Q: A phenylalanine sits among charged residues on the surface of the target, a RelE family toxin from a type II toxin-antitoxin system in Mycobacteriales. The binder is a nanobody, numbered sequentially along its chain.

Target sequence: MGLAPDDPRYKIEYERSALAELKRVEPVSQRKAIADAIRDLRFEPRPDGCTKLSGRSGYRIRIGGYRVIYLIDDQADVVTVTMVGNRGAIYKRRN

Starting nanobody: DVQLQASGGGSVQAGGSLRLSCVASQNIDLFDYMGWYRQVPGSQRERVALITSVRAYYAGSVEGRFTISRDNAKNSIYLQMNNLKPEDSAVYYCRARSSDSYWGQGTQVTVSS

Backbone model:
């Protein structure tokens, strides 16, 4: 059995605050859905439905009423999750 | 101690269809992802399709012709292969990934012109 040649390109890292935000999401099913969507960025960090942010660095995806803000480093093959929150929380932090 | 049982390979004329099945010995929700890979003699094993709890991903050479799907109740994934071409001939393997990687035995697909 040889090595699998097509493991995911990107690795996921979290800022400490973003990880704490994710852990506070309720219910568990919503938290899992968000975590799963974040892990899928390993395969494609610019999925259909992502938005490149204006006025700040990074990208956004939506999972229900939640948003995930993240940075992509295509040279290091790293996605860094910087914020997890509902629409209102994300909007307030922008301002 | 995860076991994967792949089946559904065979011989078919170009333009034909085959459906591969892979049954896992445990709940497939516990894996990070599952997928189908293929290998011709003398080449590296290549990814054909992957499926996560969120979506499916395909190699460019099969997109539009192959469909990967999951049936959690049957602990199974499937690969529907339509419009088969001779270059699709290979041994196909299913894989389940968690902290470790688990592979099924290969199933031969042979497409003749």
């Amino acid at each position: 059995m040889g090595l699998a040649p097509d493991d995911p390109r990107y690795k996921i890292e979290y800022e400490r605050s973003a990880l704490a935000e994710l852990k506070r999401v309720e219910p568990v099913s919503q938290r899992k859905a968000i975590a799963d969507a974040i892990r899928d960025l390993r395969f494609e960090p610019r999925p259909d439905g992502c938005t490149k942010l204006s006025g700040r660095s990074g990208y956004r995806i939506r999972i229900g009423g939640y948003r995930v803000i993240y940075l992509i480093d295509d040279q290091a093959d790293v996605v860094t999750v910087t914020m997890v929150g509902n629409r209102g929380a994300i909007y307030k932090r922008r301002n | 101690d995860v076991q994967l049982q792949a089946s559904g390979g065979g011989s078919v004329q170009a333009g034909g269809s085959l459906r591969l099945s892979c049954v896992a010995s445990q709940n497939i929700d516990l894996f990070d992802y599952m997928g189908w890979y293929r290998q011709v003699p003398g080449s590296q094993r290549e990814r054909v399709a992957l499926i996560t709890s969120v979506r499916a991903y395909y190699a460019g050479s099969v997109e539009g012709r192959f469909t990967i799907s999951r049936d959690n109740a049957k602990n199974s994934i499937y690969l529907q292969m339509n419009n088969l071409k001779p270059e699709d001939s290979a041994v196909y393997y299913c894989r389940a990934r968690s902290s470790d990687s688990y592979w099924g035995q290969g199933t031969q697909v042979t497409v003749s012109s």

How do the two meet?

A: All structures and binding effects here are computational predictions, with no experimental measurements behind them. The phenylalanine is the target's F43, contacted by the binder's Y33, L50, T52 and Y57. Beside it, the target's D36 and D40 face CDR2, and its R39 and R42 face CDR1. A loop near the target's N-terminus meets CDR1, CDR3 and the framework.

Q: The binder's D32, in CDR1, forms salt bridges with the target's R39 and R42. Would D32E make it a weaker binder?

A: Yes, it is predicted to be weaker, and no reliable pose emerges. Glutamate keeps the charge but adds a methylene, so the two arginines may need the carboxylate at aspartate's shorter reach.

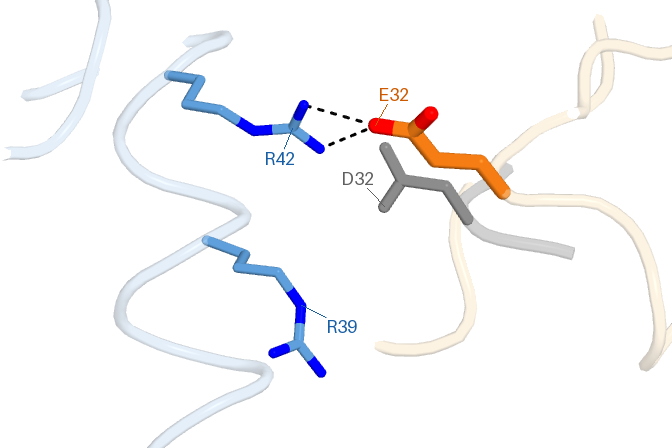
D32E beside the target's R39 and R42, with the old side chain gray, the new one orange and target residues blue. Throughout, dashed lines are the polar contacts of just the one model drawn; the description keeps to bonds found in a majority of the models.

Q: The binder's V54, in CDR2, rests against the target's D36 and D40. Is V54K expected to increase affinity?

A: No, a large decrease is expected, with no dependable binding geometry. Lysine looks attractive beside two aspartates, but its long, flexible chain may fit poorly where a compact group lies against the helix.

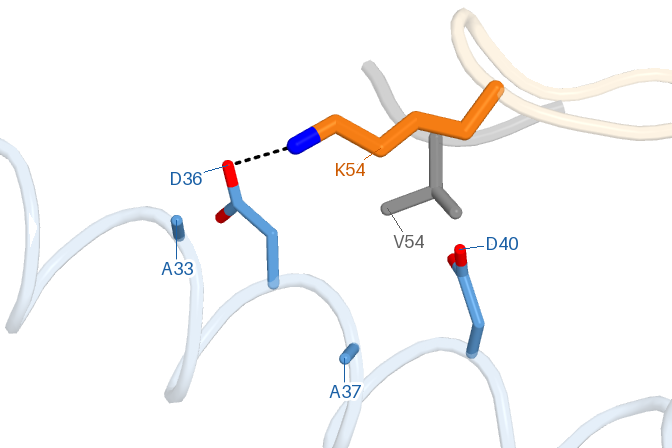
V54K with the target's A33, D36, A37 and D40.

Q: Evaluate V54G, which removes that same side chain from beside the target's D36 and D40: better binder, worse or equivalent?

A: A far worse binder in the prediction, and its placement is uncertain. Glycine offers no side chain to pack and makes the backbone more flexible. Together with lysine, it suggests a preference for a small nonpolar group.

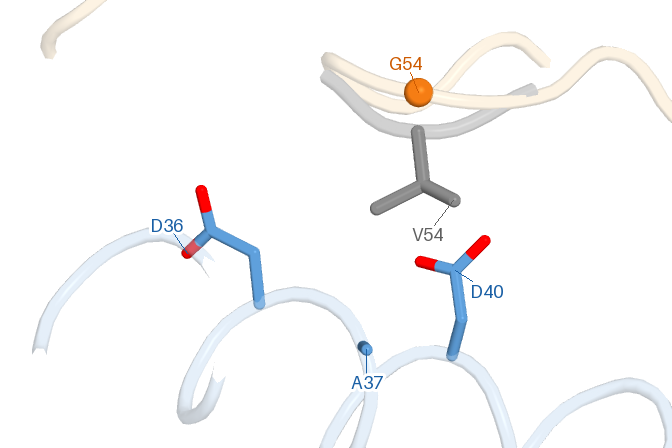
V54G laid onto the earlier design's pose, with the target's D36, A37 and D40.

Q: The binder's Y33, in CDR1, packs against the target's P8 and F43. What does Y33V do to the interaction?

A: It loosens the modelled interaction greatly, leaving no trustworthy pose. An aromatic ring offers a broad surface to both proline and phenylalanine, and valine is probably too short to span them.

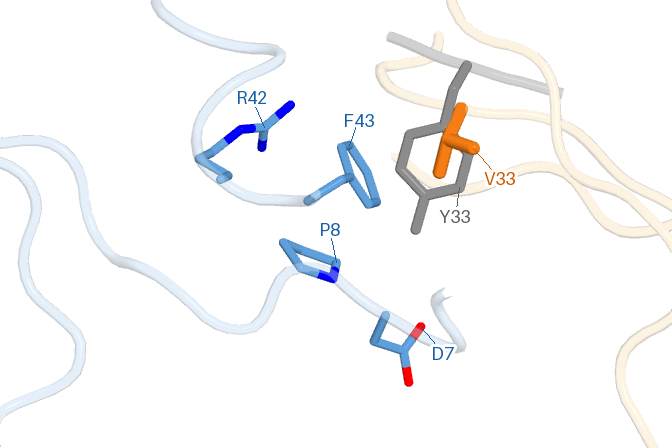
Y33V with the target's D7, P8, R42 and F43.

Q: The binder's Y57, in CDR2, hydrogen-bonds to the target's D40 and lies against both D40 and F43. Weaker or stronger with Y57E?

A: Much weaker, by prediction, and the complex is not reliably placed. Glutamate gives up the ring and the hydroxyl donor, and would bring negative charge close to the target's D40 and E44.

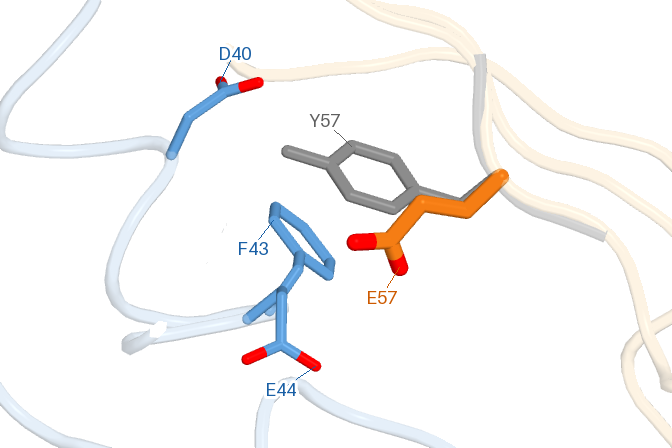
Y57E laid onto the earlier design's pose, with the target's D40, F43 and E44.

Q: Y57N puts a neutral amide in place of that tyrosine at the target's D40 and F43. Does this variant enhance binding?

A: No, it sharply reduces predicted binding, again without a convincing pose. Charge repulsion therefore seems not to be the whole story here. Asparagine can donate a hydrogen bond, but lacks tyrosine's reach and aromatic face.

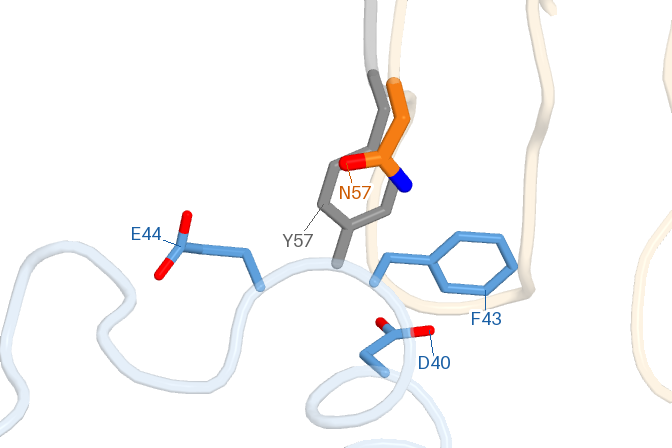
Y57N with the target's D40, F43 and E44.

Q: The binder's A56, in CDR2, has no steady contact with the target. Would A56T weaken binding?

A: Yes, it is predicted to be far weaker, with no settled pose. The contacts don't explain this. A branched side chain might disturb the shape of CDR2.

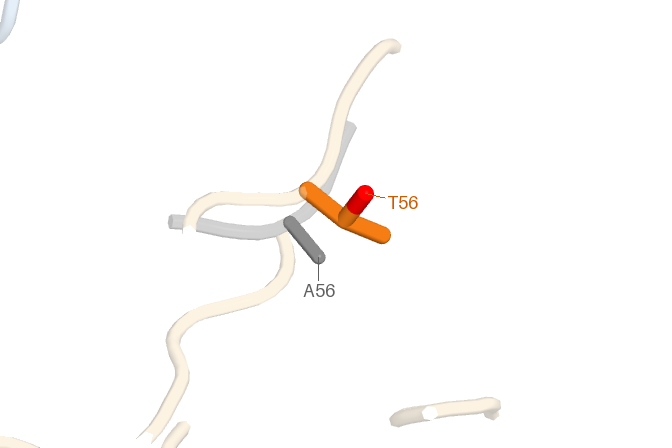
A56T, with no target residue close enough to be drawn.

Q: The binder's L50, in CDR2, packs against the target's F43. Is L50M expected to raise affinity?

A: No, a decrease is expected, and the docking becomes uncertain. Methionine is still hydrophobic, but its longer, unbranched chain may sit less snugly against the ring.

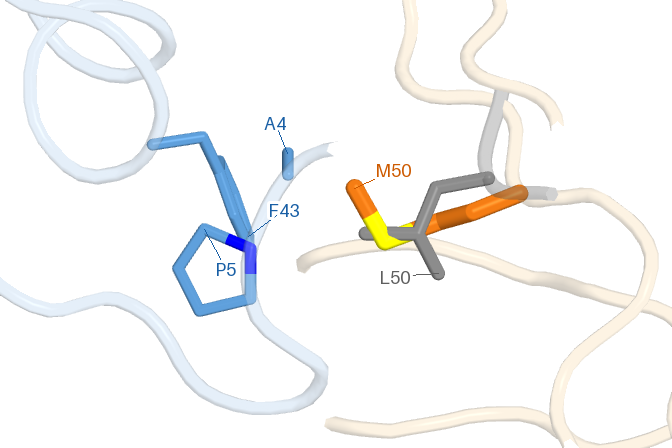
L50M with the target's A4, P5 and F43.

Q: The binder's R55, in CDR2, makes a salt bridge with the target's D40. Is the R55G variant better, worse or equivalent?

A: A better binder, as computed, and it becomes the current lead. G55 only grazes the target's D40. The binder's Y57 gains packing against the target's E44, while its S53 loses a hydrogen bond to the target's D36. Glycine may let the CDR2 turn settle in a way that outweighs the lost polar contacts.

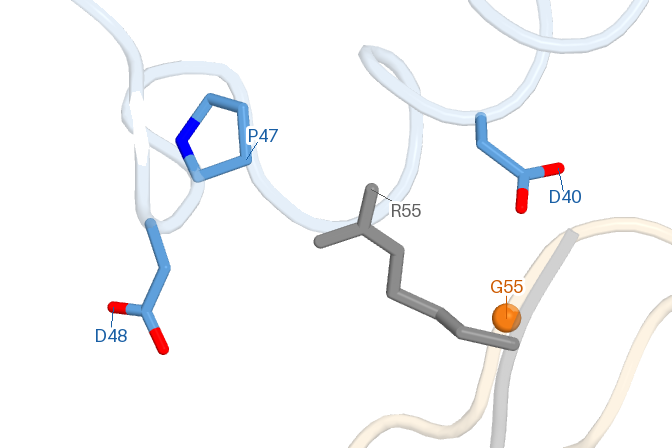
R55G with the target's D40, P47 and D48.

Q: On that lead, take L50V, V54A and D100S together. The binder's L50 contacts the target's F43, its V54 contacts D36 and D40, and its D100, in CDR3, has no steady partner. What happens to the interaction?

A: It loosens greatly in the prediction, and no reliable pose remains. Two packing groups shrink and CDR3 loses a charge, but this variant cannot separate their effects. The lead keeps only R55G.

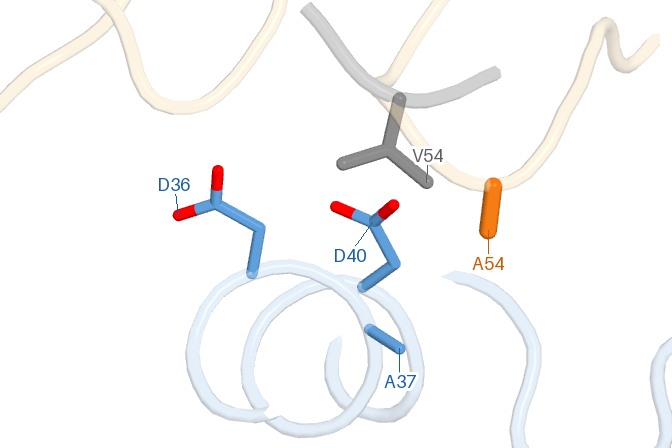
V54A, one of this variant's replacements, with the target's D36, A37 and D40.

Q: Now L50V and V54A, at those same contacts, come with S101D. The binder's S101, in CDR3, has no steady target contact. Weaker or stronger than the lead?

A: Stronger, by prediction, and all three replacements are carried forward. V50 still packs against the target's F43, A54 keeps only D36, and D101 makes no steady contact. Elsewhere, the binder's Y33 gains the target's R42, its framework Y37 packs against D7, and its R47 hydrogen-bonds to the backbone of F43.

Smaller side chains may let the binder sit closer, though no single replacement can take the credit. The previous variant had the same two, so the contrast points to the binder's positions 100 and 101. Their acidic residues may act indirectly, perhaps through CDR3 shape.

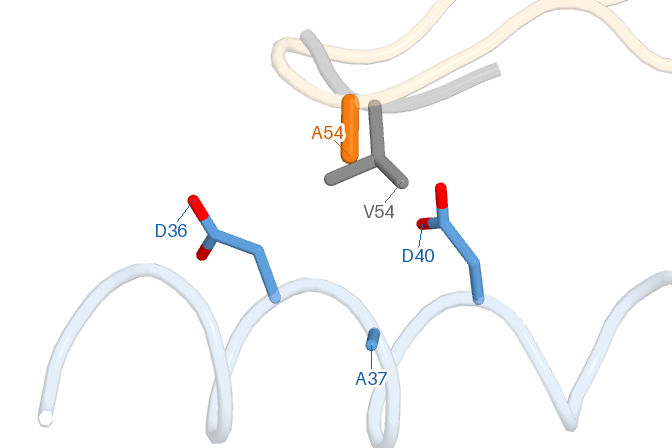
V54A, one of this variant's replacements, with the target's D36, A37 and D40.

Q: The binder's S53, in CDR2, hydrogen-bonded to the target's D36 in the starting design. Does S53N enhance the current lead's binding?

A: Yes, it enhances predicted binding and joins the lead. N53 only brushes the target's K32 and D36, so direct contacts don't account for the gain. Asparagine often suits turns and may steady this one.

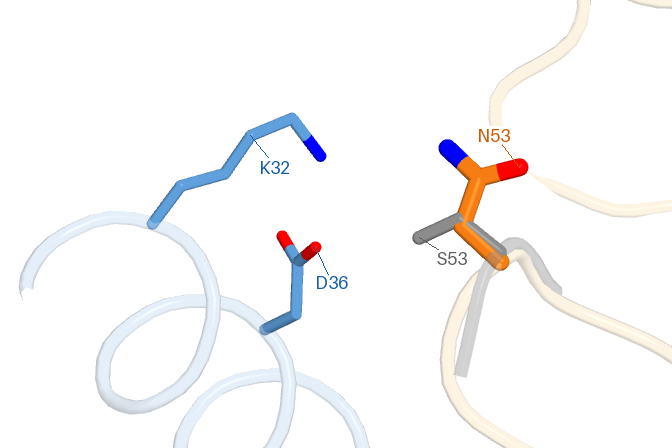
S53N with the target's K32 and D36.

Q: Consider V50T, T52S and G55I in CDR2. The binder's V50 lies against the target's F43, its T52 hydrogen-bonds to D40 and packs against D40 and F43, and its G55 grazes D40. Would these make a weaker binder?

A: Yes, far weaker in the prediction, with no dependable pose. Threonine adds polarity beside the ring, serine drops a packing methyl, and isoleucine restricts the turn. Any of them could be responsible.

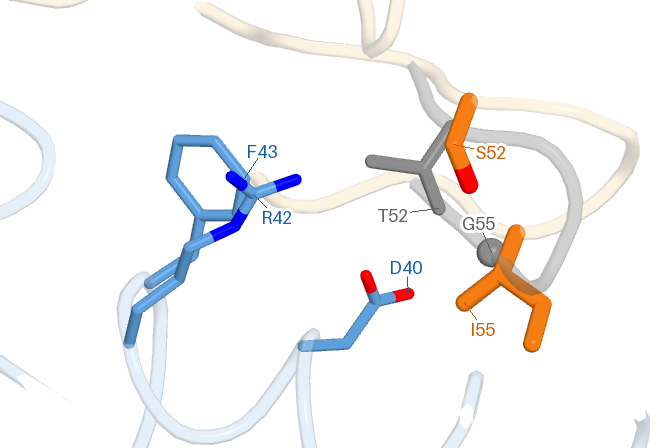
T52S and G55I laid onto the earlier design's pose, with the target's D40, R42 and F43.

Q: G55R restores the binder's original arginine where glycine only skims the target's D40. Is affinity expected to increase?

A: No, a large decrease is expected. The arginine makes only a glancing contact with D40, and the salt bridge does not return. The binder's R47 also loses its packing on the target's F43, and its A54 loses D36. Glycine beats arginine in both backgrounds, which suggests that backbone freedom or small size matters more here than charge.

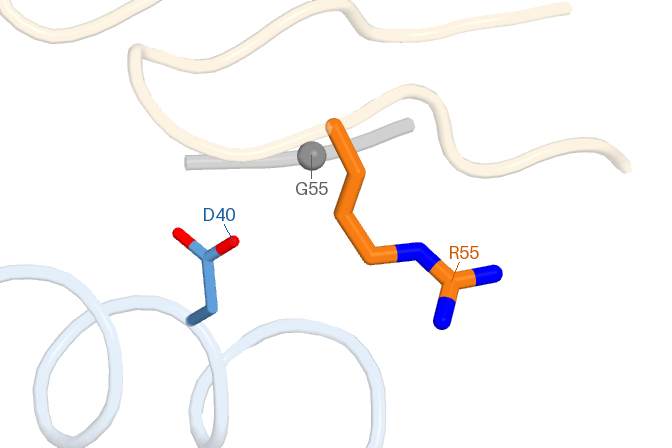
G55R with the target's D40.

Q: Evaluate Y33D, T52W and R95Y together. The binder's Y33 packs against the target's P8, R42 and F43, its T52 engages D40 and F43, and its R95, in CDR3, hydrogen-bonds to the backbone of D7. Better, worse or equivalent?

A: A far worse binder, as modelled, with no credible placement. Aspartate removes a ring, tryptophan probably crowds threonine's space, and tyrosine removes a positive charge near an acidic loop. Their shares cannot be separated.

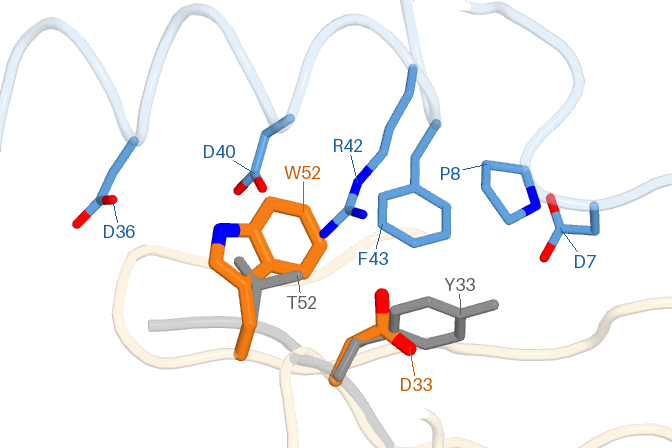
T52W and Y33D laid onto the earlier design's pose, with the target's D7, P8, D36, D40, R42 and F43.

Q: Take D32R, A54S and Y57V. The binder's D32 pairs with the target's R39 and R42, its A54 touches D36, and its Y57 hydrogen-bonds to D40 while packing against D40, F43 and E44. What do they do to the interaction?

A: They loosen the predicted interaction greatly, and the pose is uncertain. Arginine would face two like charges, serine makes a small packing group polar, and valine loses both ring and hydroxyl. Each is a plausible cause, but none is isolated.

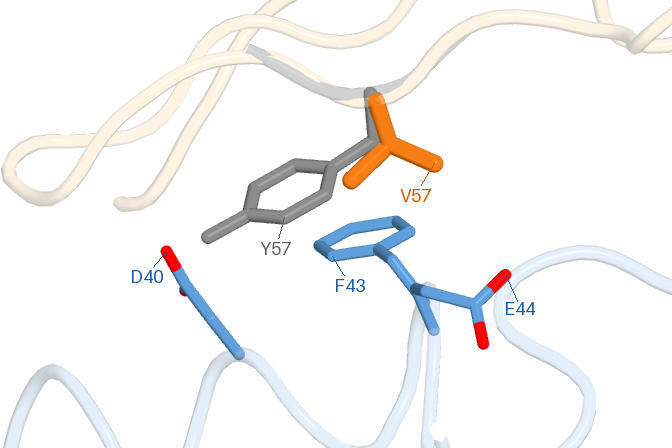
Y57V laid onto the earlier design's pose, with the target's D40, F43 and E44.

Q: Which design comes out best overall?

A: The one carrying L50V, S53N, V54A, R55G and S101D. It is predicted to bind far better than the start, and its interface is modelled with confidence.

Final nanobody: DVQLQASGGGSVQAGGSLRLSCVASQNIDLFDYMGWYRQVPGSQRERVAVITNAGAYYAGSVEGRFTISRDNAKNSIYLQMNNLKPEDSAVYYCRARSSDDYWGQGTQVTVSS

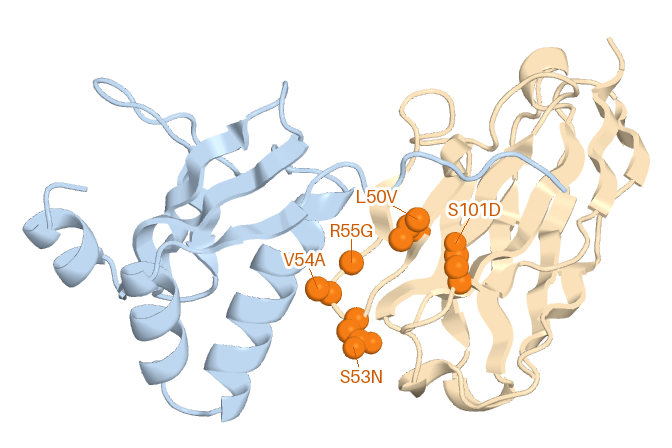
The whole final complex, with the target pale blue, the binder pale orange and side chains that differ from the start as orange spheres.

Q: What does this target want from a binder?

A: The predictions favor surrounding the target's F43 with tyrosines at binder positions 33 and 57, a compact hydrophobic residue at 50 and threonine at 52. The binder's T52 and Y57 also hydrogen-bond to the target's D40, and a short acidic side chain at binder position 32 pairs with the target's R39 and R42.

In CDR2, they favor asparagine at 53, a small nonpolar group at 54, alanine at 56 and glycine at 55. The best design also has aspartates at 100 and 101, though neither steadily contacts the target. Its Y37, R47 and R95 hold the target's D7, while its Q44, R45 and W103 cover L3 and P5, although no variant tests these contacts singly.

The predictions argue against shrinking either tyrosine, lengthening the binder's D32, stripping position 54 to glycine, or putting a long positive side chain at 54 or 55 just because the target is acidic there.